Target, a cyclophilin-like fold protein from Sutterella wadsworthensis (possibly one domain of it): MQIELNASAAAENFAKRLPMKVVWEDFGKLERIARLSERLEVGRDPVVKSPVRGTFAYYVPWGNLCLFRIGGNAPSRDLVELGTVDETALQAVIQSGGREVELRTR

Starting nanobody: QVQLVESGGGLVQPGGRLRLSCAASGFTFSMYIMQWYRQSPGTERELVAAIGLSPDVTDYGDSVKGRFTISRDNAKTTVYLEMNSLKPEDTATYYCSAYRDREFYWGRGTQVTVSS

This is the structural model for those sequences.
Amino acid sequence: MQIELNASAAAENFAKRLPMKVVWEDFGKLERIARLSERLEVGRDPVVKSPVRGTFAYYVPWGNLCLFRIGGNAPSRDLVELGTVDETALQAVIQSGGREVELRTR
Amino acid sequence: QVQLVESGGGLVQPGGRLRLSCAASGFTFSMYIMQWYRQSPGTERELVAAIGLSPDVTDYGDSVKGRFTISRDNAKTTVYLEMNSLKPEDTATYYCSAYRDREFYWGRGTQVTVSS
């Protein structure tokens, strides 16, 4: 699946690991999450914004990727935005169940 | 202490309507994504509707889209579910939920039964 990464240091560090395969799991049907085997260096000046549908982010305390189906959380340094996905990519992850999905940049 | 109390469930004929309410207390309501889930015996709990911090931000399960409407009143710390065109498949226990920062709080549920 294709990800539109932002210009942050966190997104650059994430991109160096691509392509990668991850297994997504539901978090309350509000998000699809995937743990990274190694923590991500988020770097200087992380993008910290309230997530929206299609936000692709990294949750620092658990070391996991997040894809948001619905937004609305307040901004927090615990949640670092890496980029976005389009609706087609989001639906593919929603439908993936417990199967591996390969992540790529454009 | 967090409390979520659902009301408005009941028995209704197919094609009928119901309005569920969830009174919330014990947390800063305006900072939480609010949701309705439902569950029938032997099935997984499924998301029915969710509403973000902004009332304009909503999402619905495919089987209820167009028939159900979620709303919230932050002044009354209450979330609602308007259910129209009810079908037997909508029969379930409906749970109110509040979500923030990877933590869910749940109500006890209210039963909705759609039967002729």
């Amino acid at each position: 699946m294709q990800i539109e990464l932002n210009a942050s240091a966190a997104a650059e560090n994430f991109a160096k690991r691509l392509p990668m395969k991850v297994v997504w799991e539901d978090f309350g049907k509000l998000e699809r999450i995937a743990r990274l085997s190694e923590r991500l260096e988020v770097g200087r000046d992380p993008v910290v914004k309230s997530p929206v549908r299609g936000t692709f982010a990294y949750y620092v305390p658990w070391g996991n990727l997040c894809l948001f189906r619905i937004g609305g959380n307040a901004p927090s340094r615990d949640l670092v935005e890496l980029g976005t996905v389009d609706e087609t990519a989001l639906q593919a992850v929603i439908q993936s169940g417990g199967r591996e999905v390969e992540l790529r940049t454009r | 202490q967090v409390q979520l109390v659902e009301s408005g469930g009941g028995l209704v004929q197919p094609g009928g309507r119901l309005r569920l309410s969830c009174a919330a207390s014990g947390f800063t309501f305006s900072m939480y994504i609010m949701q309705w889930y439902r569950q029938s015996p032997g099935t997984e709990r499924e998301l029915v509707a969710a509403i973000g911090l902004s009332p304009d931000v909503t999402d619905y399960g495919d089987s209820v889209k167009g028939r159900f409407t979620i709303s919230r009143d932050n002044a009354k710390t209450t979330v609602y579910l308007e259910m129209n065109s009810l079908k037997p498949e909508d029969t379930a226990t409906y749970y109110c939920s509040a979500y923030r920062d990877r933590e869910f709080y749940w109500g006890r549920g209210t039963q909705v039964t759609v039967s002729s």

The site combines a largely hydrophobic patch on the target (Phe27, Leu30, Tyr59 and Trp62, with the acidic Glu31 alongside) and a loop running from Ile70 to Ser76. The nanobody starts with CDR3 on the patch and CDR2 against the loop, while its framework residues Tyr37 and Leu47 rest on the target's Gly28 to Leu30. Both chains are numbered sequentially, with no antibody numbering scheme. Every structure and outcome here is a computed view of the interface, not a laboratory measurement.

Step 1 mutates the binder's Met31 to Val in CDR1 and Arg102 to Phe in CDR3, and the result ranks better. Arg102 lay against the target's Phe27, Tyr59 and Trp62 and formed a salt bridge with Glu31. Phe gives up the bridge and Trp62, but keeps Phe27 and Tyr59, packs against Glu31 and reaches Cys66, Asn73 and Leu79. A ring plausibly suits these mostly nonpolar surroundings. Met31 only grazed the target's Ala74, and Val makes no lasting contact. Either mutation could be responsible, and both enter the working design.

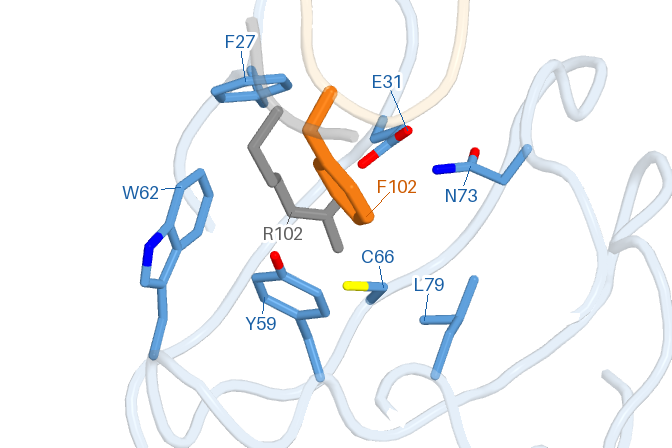
Arg102 to Phe among the target's Phe27, Glu31, Tyr59, Trp62 and Leu79, with the old side chain gray, the new one orange and target residues blue. The close-ups each come from a single predicted structure, whose polar contacts are dashed; the discussion ignores those that don't recur across predictions.

Step 2 changes Leu53 to Ile and Asp59 to Gly in CDR2, along with Phe102 to Arg, and the modelled interface improves greatly. The pose shifts. Leu53 had lost touch with the target loop in step 1, whereas Ile53 packs on Asn73 and Ala74 and makes a backbone-to-backbone hydrogen bond with Gly72. The binder's Val57 settles onto Gly72 too, and Arg102 recovers its original contacts. Gly59 forfeits salt bridges to the target's Arg53 and Arg69 and only brushes Ile70. My inference is that a snug fit along the loop is worth more than those charge pairs, though the mutations cannot be separated. All three are carried forward.

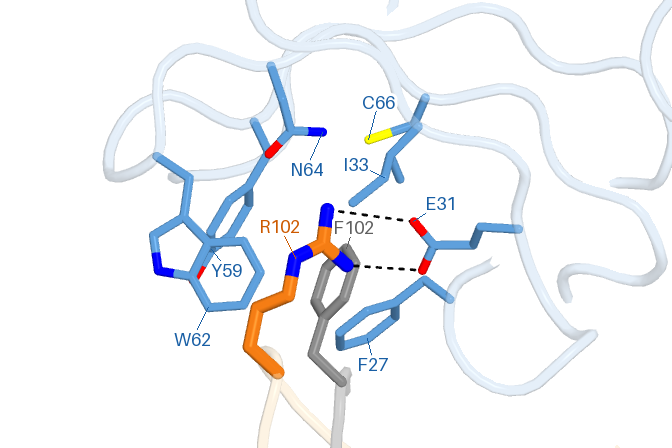
Phe102 to Arg beside the target's Phe27, Glu31, Tyr59 and Trp62.

Step 3, Ile33 to Arg with Gly59 to Glu, ranks far worse. The binder's Ile33 rested on the target's Asn73. Arg hydrogen-bonds to that residue and to the backbone of Ile70 and Gly71, and packs on Leu30 and Ile70, while Glu59 also presses on Ile70. The added contacts do not explain the drop, although partly burying charged groups may cost more than they return. The working design is unchanged.

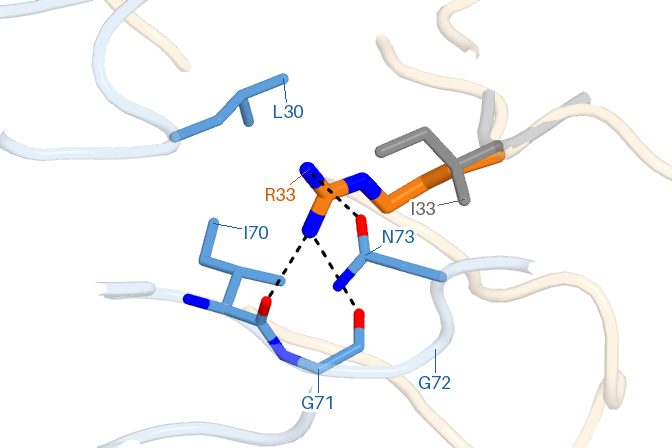
Ile33 to Arg next to the target's Leu30 and Ile70 through Asn73.

In step 4, Ala50 to Met and Phe104 to Leu make the modelled interface deteriorate sharply, and the binder can no longer be placed with confidence. Ala50 in CDR2 already touched the target's Ile70, so Met may lack room. Phe104 in CDR3 covered the target's Phe27 and Leu30, and Leu offers less surface and no ring. Neither is kept.

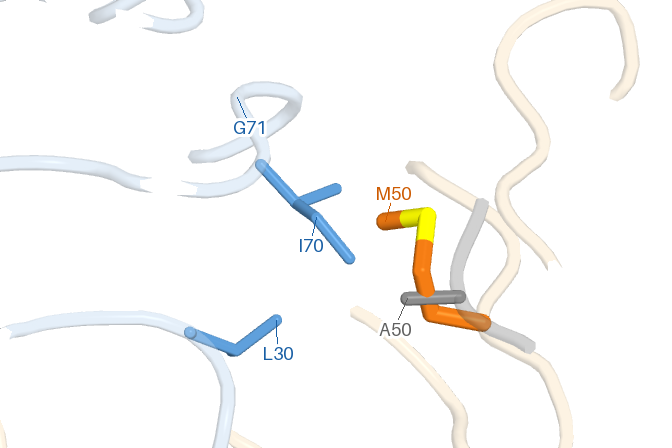
Ala50 to Met near the target's Leu30, Ile70 and Gly71.

Step 5 combines Ile53 to Thr, Gly59 to Tyr and Tyr99 to Leu, and ranks much worse, with no reliable pose. Thr puts a hydroxyl where Ile packed on the target's Asn73 and Ala74, Tyr adds a large ring near Ile70, and Leu shrinks a CDR3 side chain that covered Phe27 and Leu30. There is no telling which matters most, and the set is discarded.

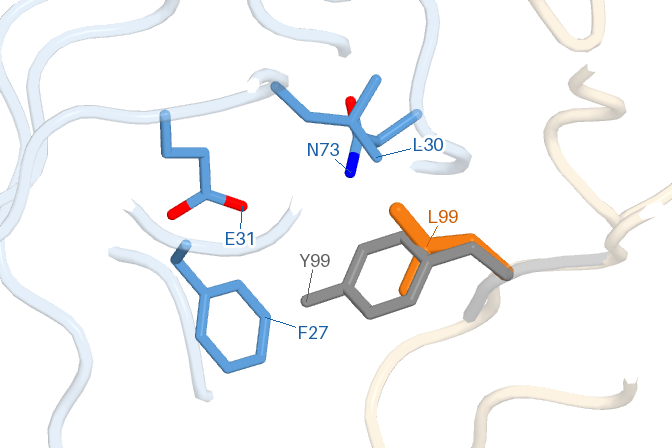
Tyr99 to Leu, laid onto the earlier pose, with the target's Phe27, Leu30, Glu31 and Asn73.

With Ile53 to Arg and Gly59 to Asp, step 6 ranks far below the working design. The new Arg keeps contact with the target's Ala74 but loses Asn73 and the backbone hydrogen bond to Gly72, and the binder's Val57 comes off Gly72 as well. Asp59 only skims the target's Arg53 and Ile70, without regaining its salt bridges. A looser hold on the loop is the likely problem, and both mutations are dropped.

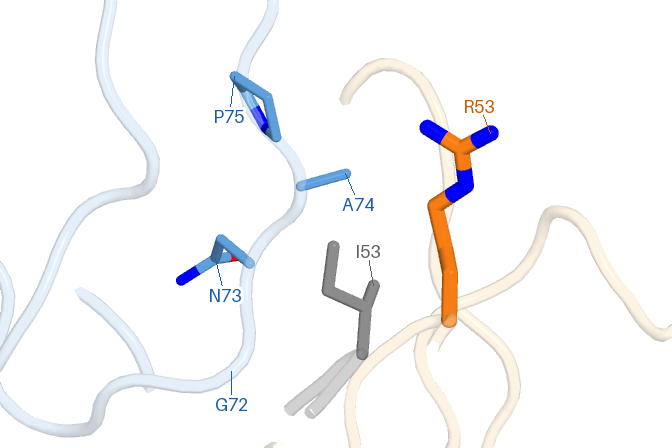
Ile53 to Arg along the target's Gly72, Asn73, Ala74 and Pro75.

Step 7 brings Ile53 to Lys, Gly59 to Tyr and Phe104 to Tyr, and the modelled interface deteriorates badly. No dependable pose emerges, so explanations rest on the old contacts. Lys replaces compact packing on the loop with a flexible, charged chain, Tyr59 adds bulk, and Tyr104 brings a hydroxyl toward the target's nonpolar Phe27 and Leu30. None is retained.

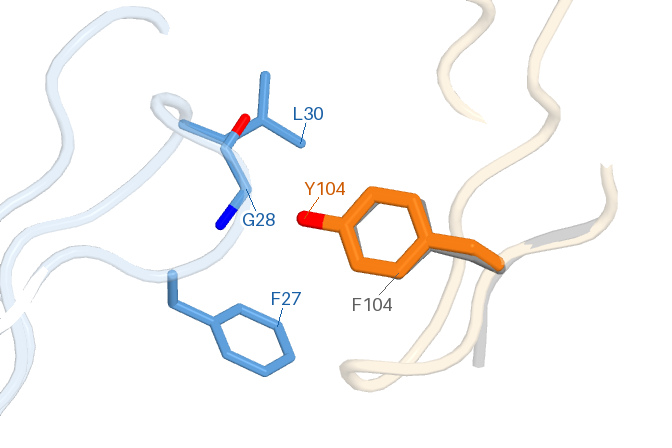
Phe104 to Tyr, overlaid on the earlier pose, by the target's Phe27, Gly28 and Leu30.

Step 8 makes Ala50 to Pro, Tyr99 to Lys and Arg102 to Lys, and it ranks far worse, with the placement uncertain. Pro may distort the backbone beside the target's Ile70, and Lys99 puts a charge where a ring met Phe27 and Leu30. Lys102 stays positive but lacks the flat guanidinium group that lets Arg lie against aromatic rings while pairing with an acid. The working design stands.

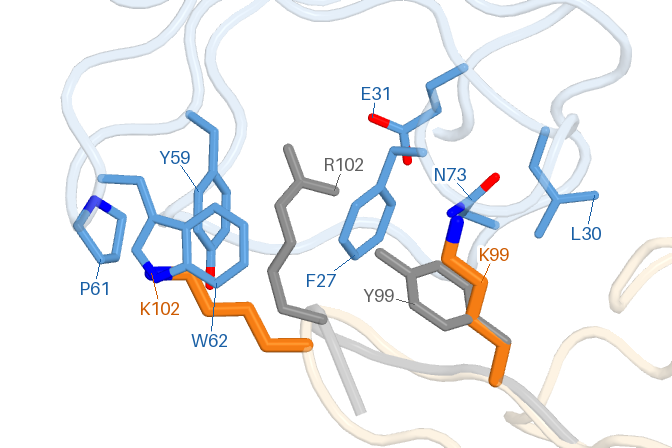
Arg102 to Lys and Tyr99 to Lys, set on the earlier pose, with the target's Phe27, Leu30, Glu31, Tyr59 and Trp62.

For step 9 the mutations are Ile33 to Tyr, Gly52 to Trp and Tyr99 to Asn, and the modelled interface deteriorates heavily. No convincing pose is found. The binder's Gly52 lay just within reach of the target's Gly71 and Gly72, and Ile33 sat on Asn73, so two large rings could crowd the loop. Asn99 also removes nonpolar cover from Phe27 and Leu30. All are rejected.

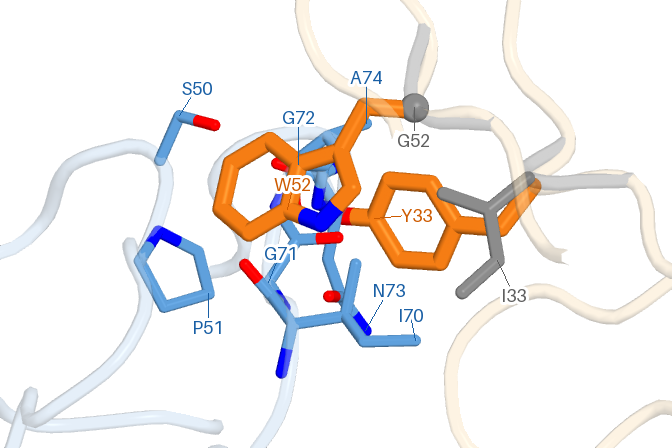
Gly52 to Trp and Ile33 to Tyr, laid onto the earlier pose, by the target's Ile70 through Ala74.

Step 10 pairs Ile33 to Leu with Tyr99 to Asp and ranks much worse, again without a trustworthy pose. Leu changes the branching of the side chain on the target's Asn73. Asp looks the harsher change, since it would bring a negative charge to Phe27 and Leu30, close to the target's own Glu31. The pair is set aside.

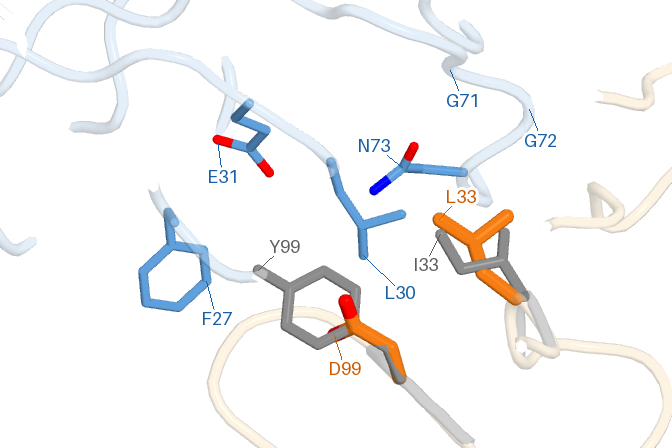
Tyr99 to Asp and Ile33 to Leu, overlaid on the earlier pose, with the target's Phe27, Leu30, Glu31 and Asn73.

Val31 to Phe and Gly59 to Leu make up step 11, which ranks far worse. The binder's Phe31 finds no stable contact, where Val had grazed the target's Ala74. Leu59 packs on Arg69 and Ile70, and its neighbours rearrange: the binder's Val57 moves from Gly72 to Ile70, and Ile53 exchanges packing on Asn73 for Gly72. Filling the space at position 59 may nudge CDR2 out of its better alignment. Neither mutation stays.

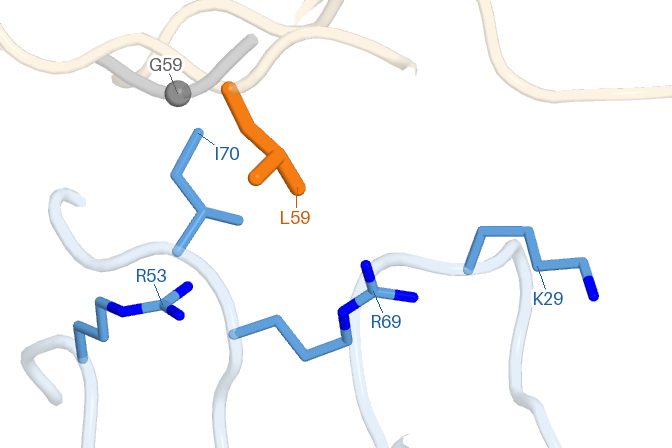
Gly59 to Leu near the target's Lys29, Arg53, Arg69 and Ile70.

Step 12 introduces Ile33 to Gln, Thr58 to Ser and Arg102 to Gly, and the modelled interface deteriorates so far that the pose is in doubt. Gly removes the whole side chain that met the target's Phe27, Tyr59, Trp62 and Glu31, which is the most obvious suspect. Gln33 makes the contact with Asn73 polar, while Ser58 trims a CDR2 residue that hardly touched Ile70. Nothing carries forward.

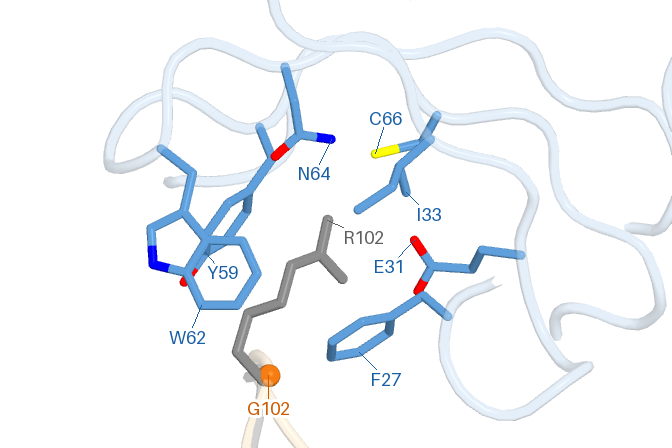
Arg102 to Gly, set on the earlier pose, with the target's Phe27, Glu31, Tyr59 and Trp62.

Step 13, Val31 to Ile and Gly52 to Thr, ranks far worse and yields no confident placement. Both old residues made only glancing contact, Val31 with the target's Ala74 and Gly52 with Gly71 and Gly72. As in step 9, a side chain at position 52 may obstruct the loop's approach, or disturb a backbone shape that needs Gly. Both are discarded.

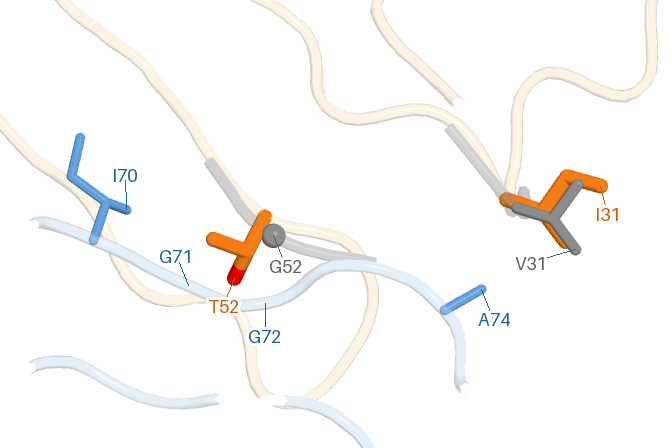
Gly52 to Thr and Val31 to Ile beside the target's Ile70, Gly71, Gly72 and Ala74.

Step 14 takes Pro55 to Glu and Tyr99 to Leu, and the modelled interface improves. Position 55 in CDR2 has no persistent target contact before or after. Leu99 keeps the target's Phe27 and lets go of Leu30, so the contacts do not account for the gain. A ring is evidently unnecessary at 99, which hints that the trouble in step 5 came from Thr53 or Tyr59 in the binder. Both mutations join the working design.

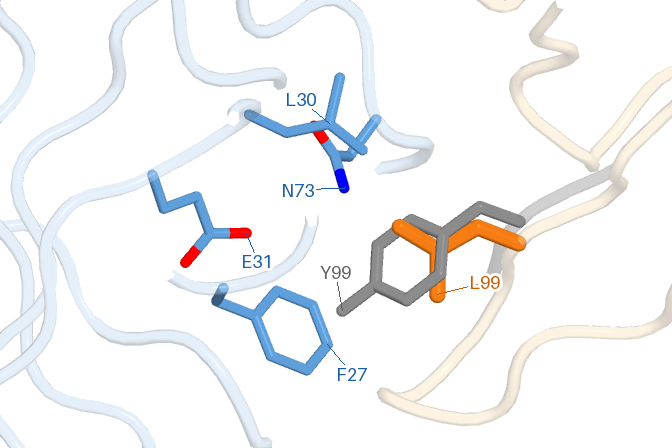
Tyr99 to Leu with the target's Phe27, Leu30, Glu31 and Asn73.

In step 15, Thr58 to Lys with Arg102 to Lys ranks far worse, and the pose becomes unreliable. Thr58 scarcely met the target's Ile70, whereas Arg102 spanned the aromatic patch and Glu31. Together with step 8, this suggests that positive charge alone is insufficient at 102, though Lys58 may contribute. The working design keeps Thr and Arg.

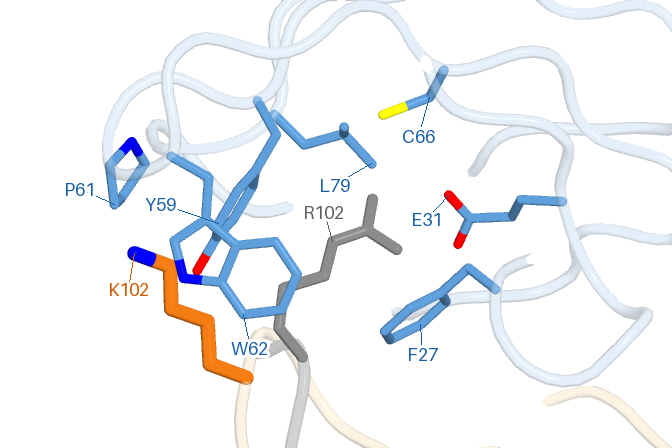
Arg102 to Lys, laid onto the earlier pose, among the target's Phe27, Glu31, Tyr59 and Trp62.

Step 16 mutates Gln35 to Met, Asp101 to Leu and Arg102 to Ile, and the modelled interface deteriorates steeply, leaving no credible pose. The binder's Gln35 packed on the target's Leu30, and Asp101 lightly touched Tyr59 and Ser76. All three replacements are nonpolar, but Ile102 can neither pair with Glu31 nor offer a flat face like Arg or Phe. Shape probably matters here as well as hydrophobicity. The set is dropped.

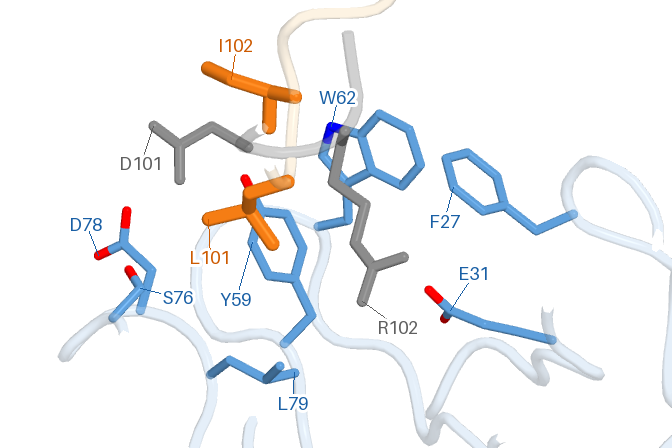
Arg102 to Ile and Asp101 to Leu, overlaid on the earlier pose, with the target's Phe27, Glu31, Tyr59, Trp62 and Ser76.

Gly52 to Phe and Ile53 to Val, in step 17, rank much worse, with no secure placement. Phe adds bulk where the binder approaches the target's Gly71 and Gly72, and Val shortens the side chain on Asn73 and Ala74. Either could upset the backbone hydrogen bond to Gly72, and neither is adopted.

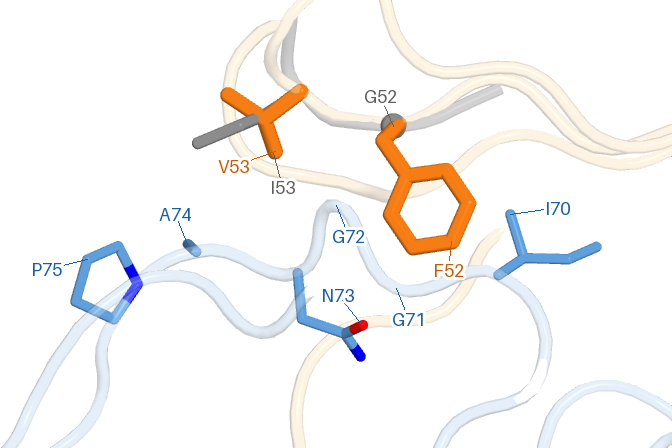
Gly52 to Phe and Ile53 to Val, set on the earlier pose, along the target's Ile70 through Pro75.

Step 18 joins Ile53 to Val with Arg102 to Asn and ranks far worse, with the pose unresolved. Asn is short and neutral, and seems unlikely to replace Arg's aromatic packing or its salt bridge to the target's Glu31. With Val trimming the loop contact too, both parts of the interface may suffer. These mutations are also left out.

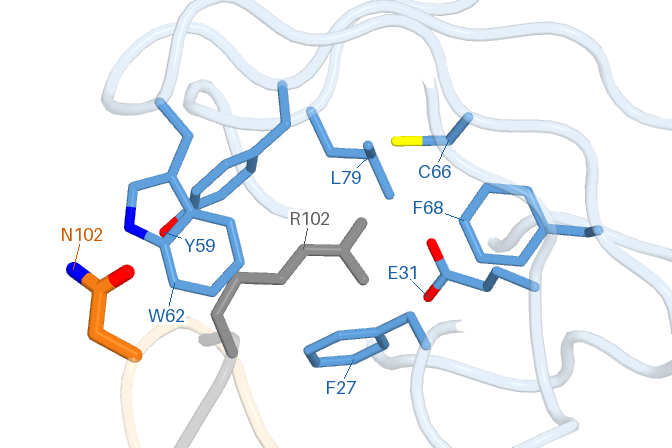
Arg102 to Asn, laid onto the earlier pose, with the target's Phe27, Glu31, Tyr59, Trp62 and Leu79.

The best design overall comes from step 14. It ranks far better than the start, has a confidently predicted interface, and carries Met31 to Val, Leu53 to Ile, Pro55 to Glu, Asp59 to Gly and Tyr99 to Leu.

Final nanobody: QVQLVESGGGLVQPGGRLRLSCAASGFTFSVYIMQWYRQSPGTERELVAAIGISEDVTGYGDSVKGRFTISRDNAKTTVYLEMNSLKPEDTATYYCSALRDREFYWGRGTQVTVSS

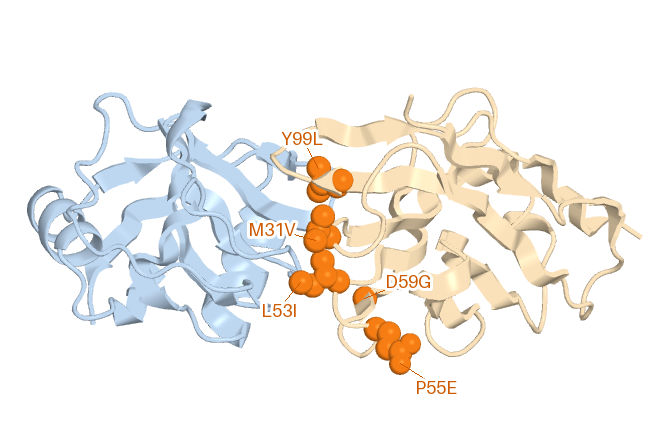
The whole final complex, with the target pale blue, the binder pale orange and side chains that differ from the start as orange spheres.

Since no mutation was tested alone, what this target wants has to be read from patterns. On the hydrophobic patch, the predictions favor a large, flat-faced side chain at binder position 102. Arg meets the target's Phe27, Tyr59, Trp62 and Glu31 together, and Phe also features in an improved design. They favor nonpolar packing on Phe27 from Leu or Tyr at 99 and Phe at 104. The binder's Gln35, Tyr37 and Leu47 complete this side, covering the target's Gly28 to Leu30, with Tyr37 hydrogen-bonded to the Gly28 backbone.

Along the target's Ile70 to Ala74 loop, the predictions favor a close fit: the binder's Ile53 with its backbone hydrogen bond to Gly72, Ile33 and Val57 packed alongside, and small residues at Ala50, Gly52 and Gly59. They disfavor designs that add bulk at those small positions, replace either Ile, put charged or small polar residues at 99, or use Lys, Gly, Ile or Asn at 102. Extra contacts are a poor guide when they bring charge or crowding to this loop.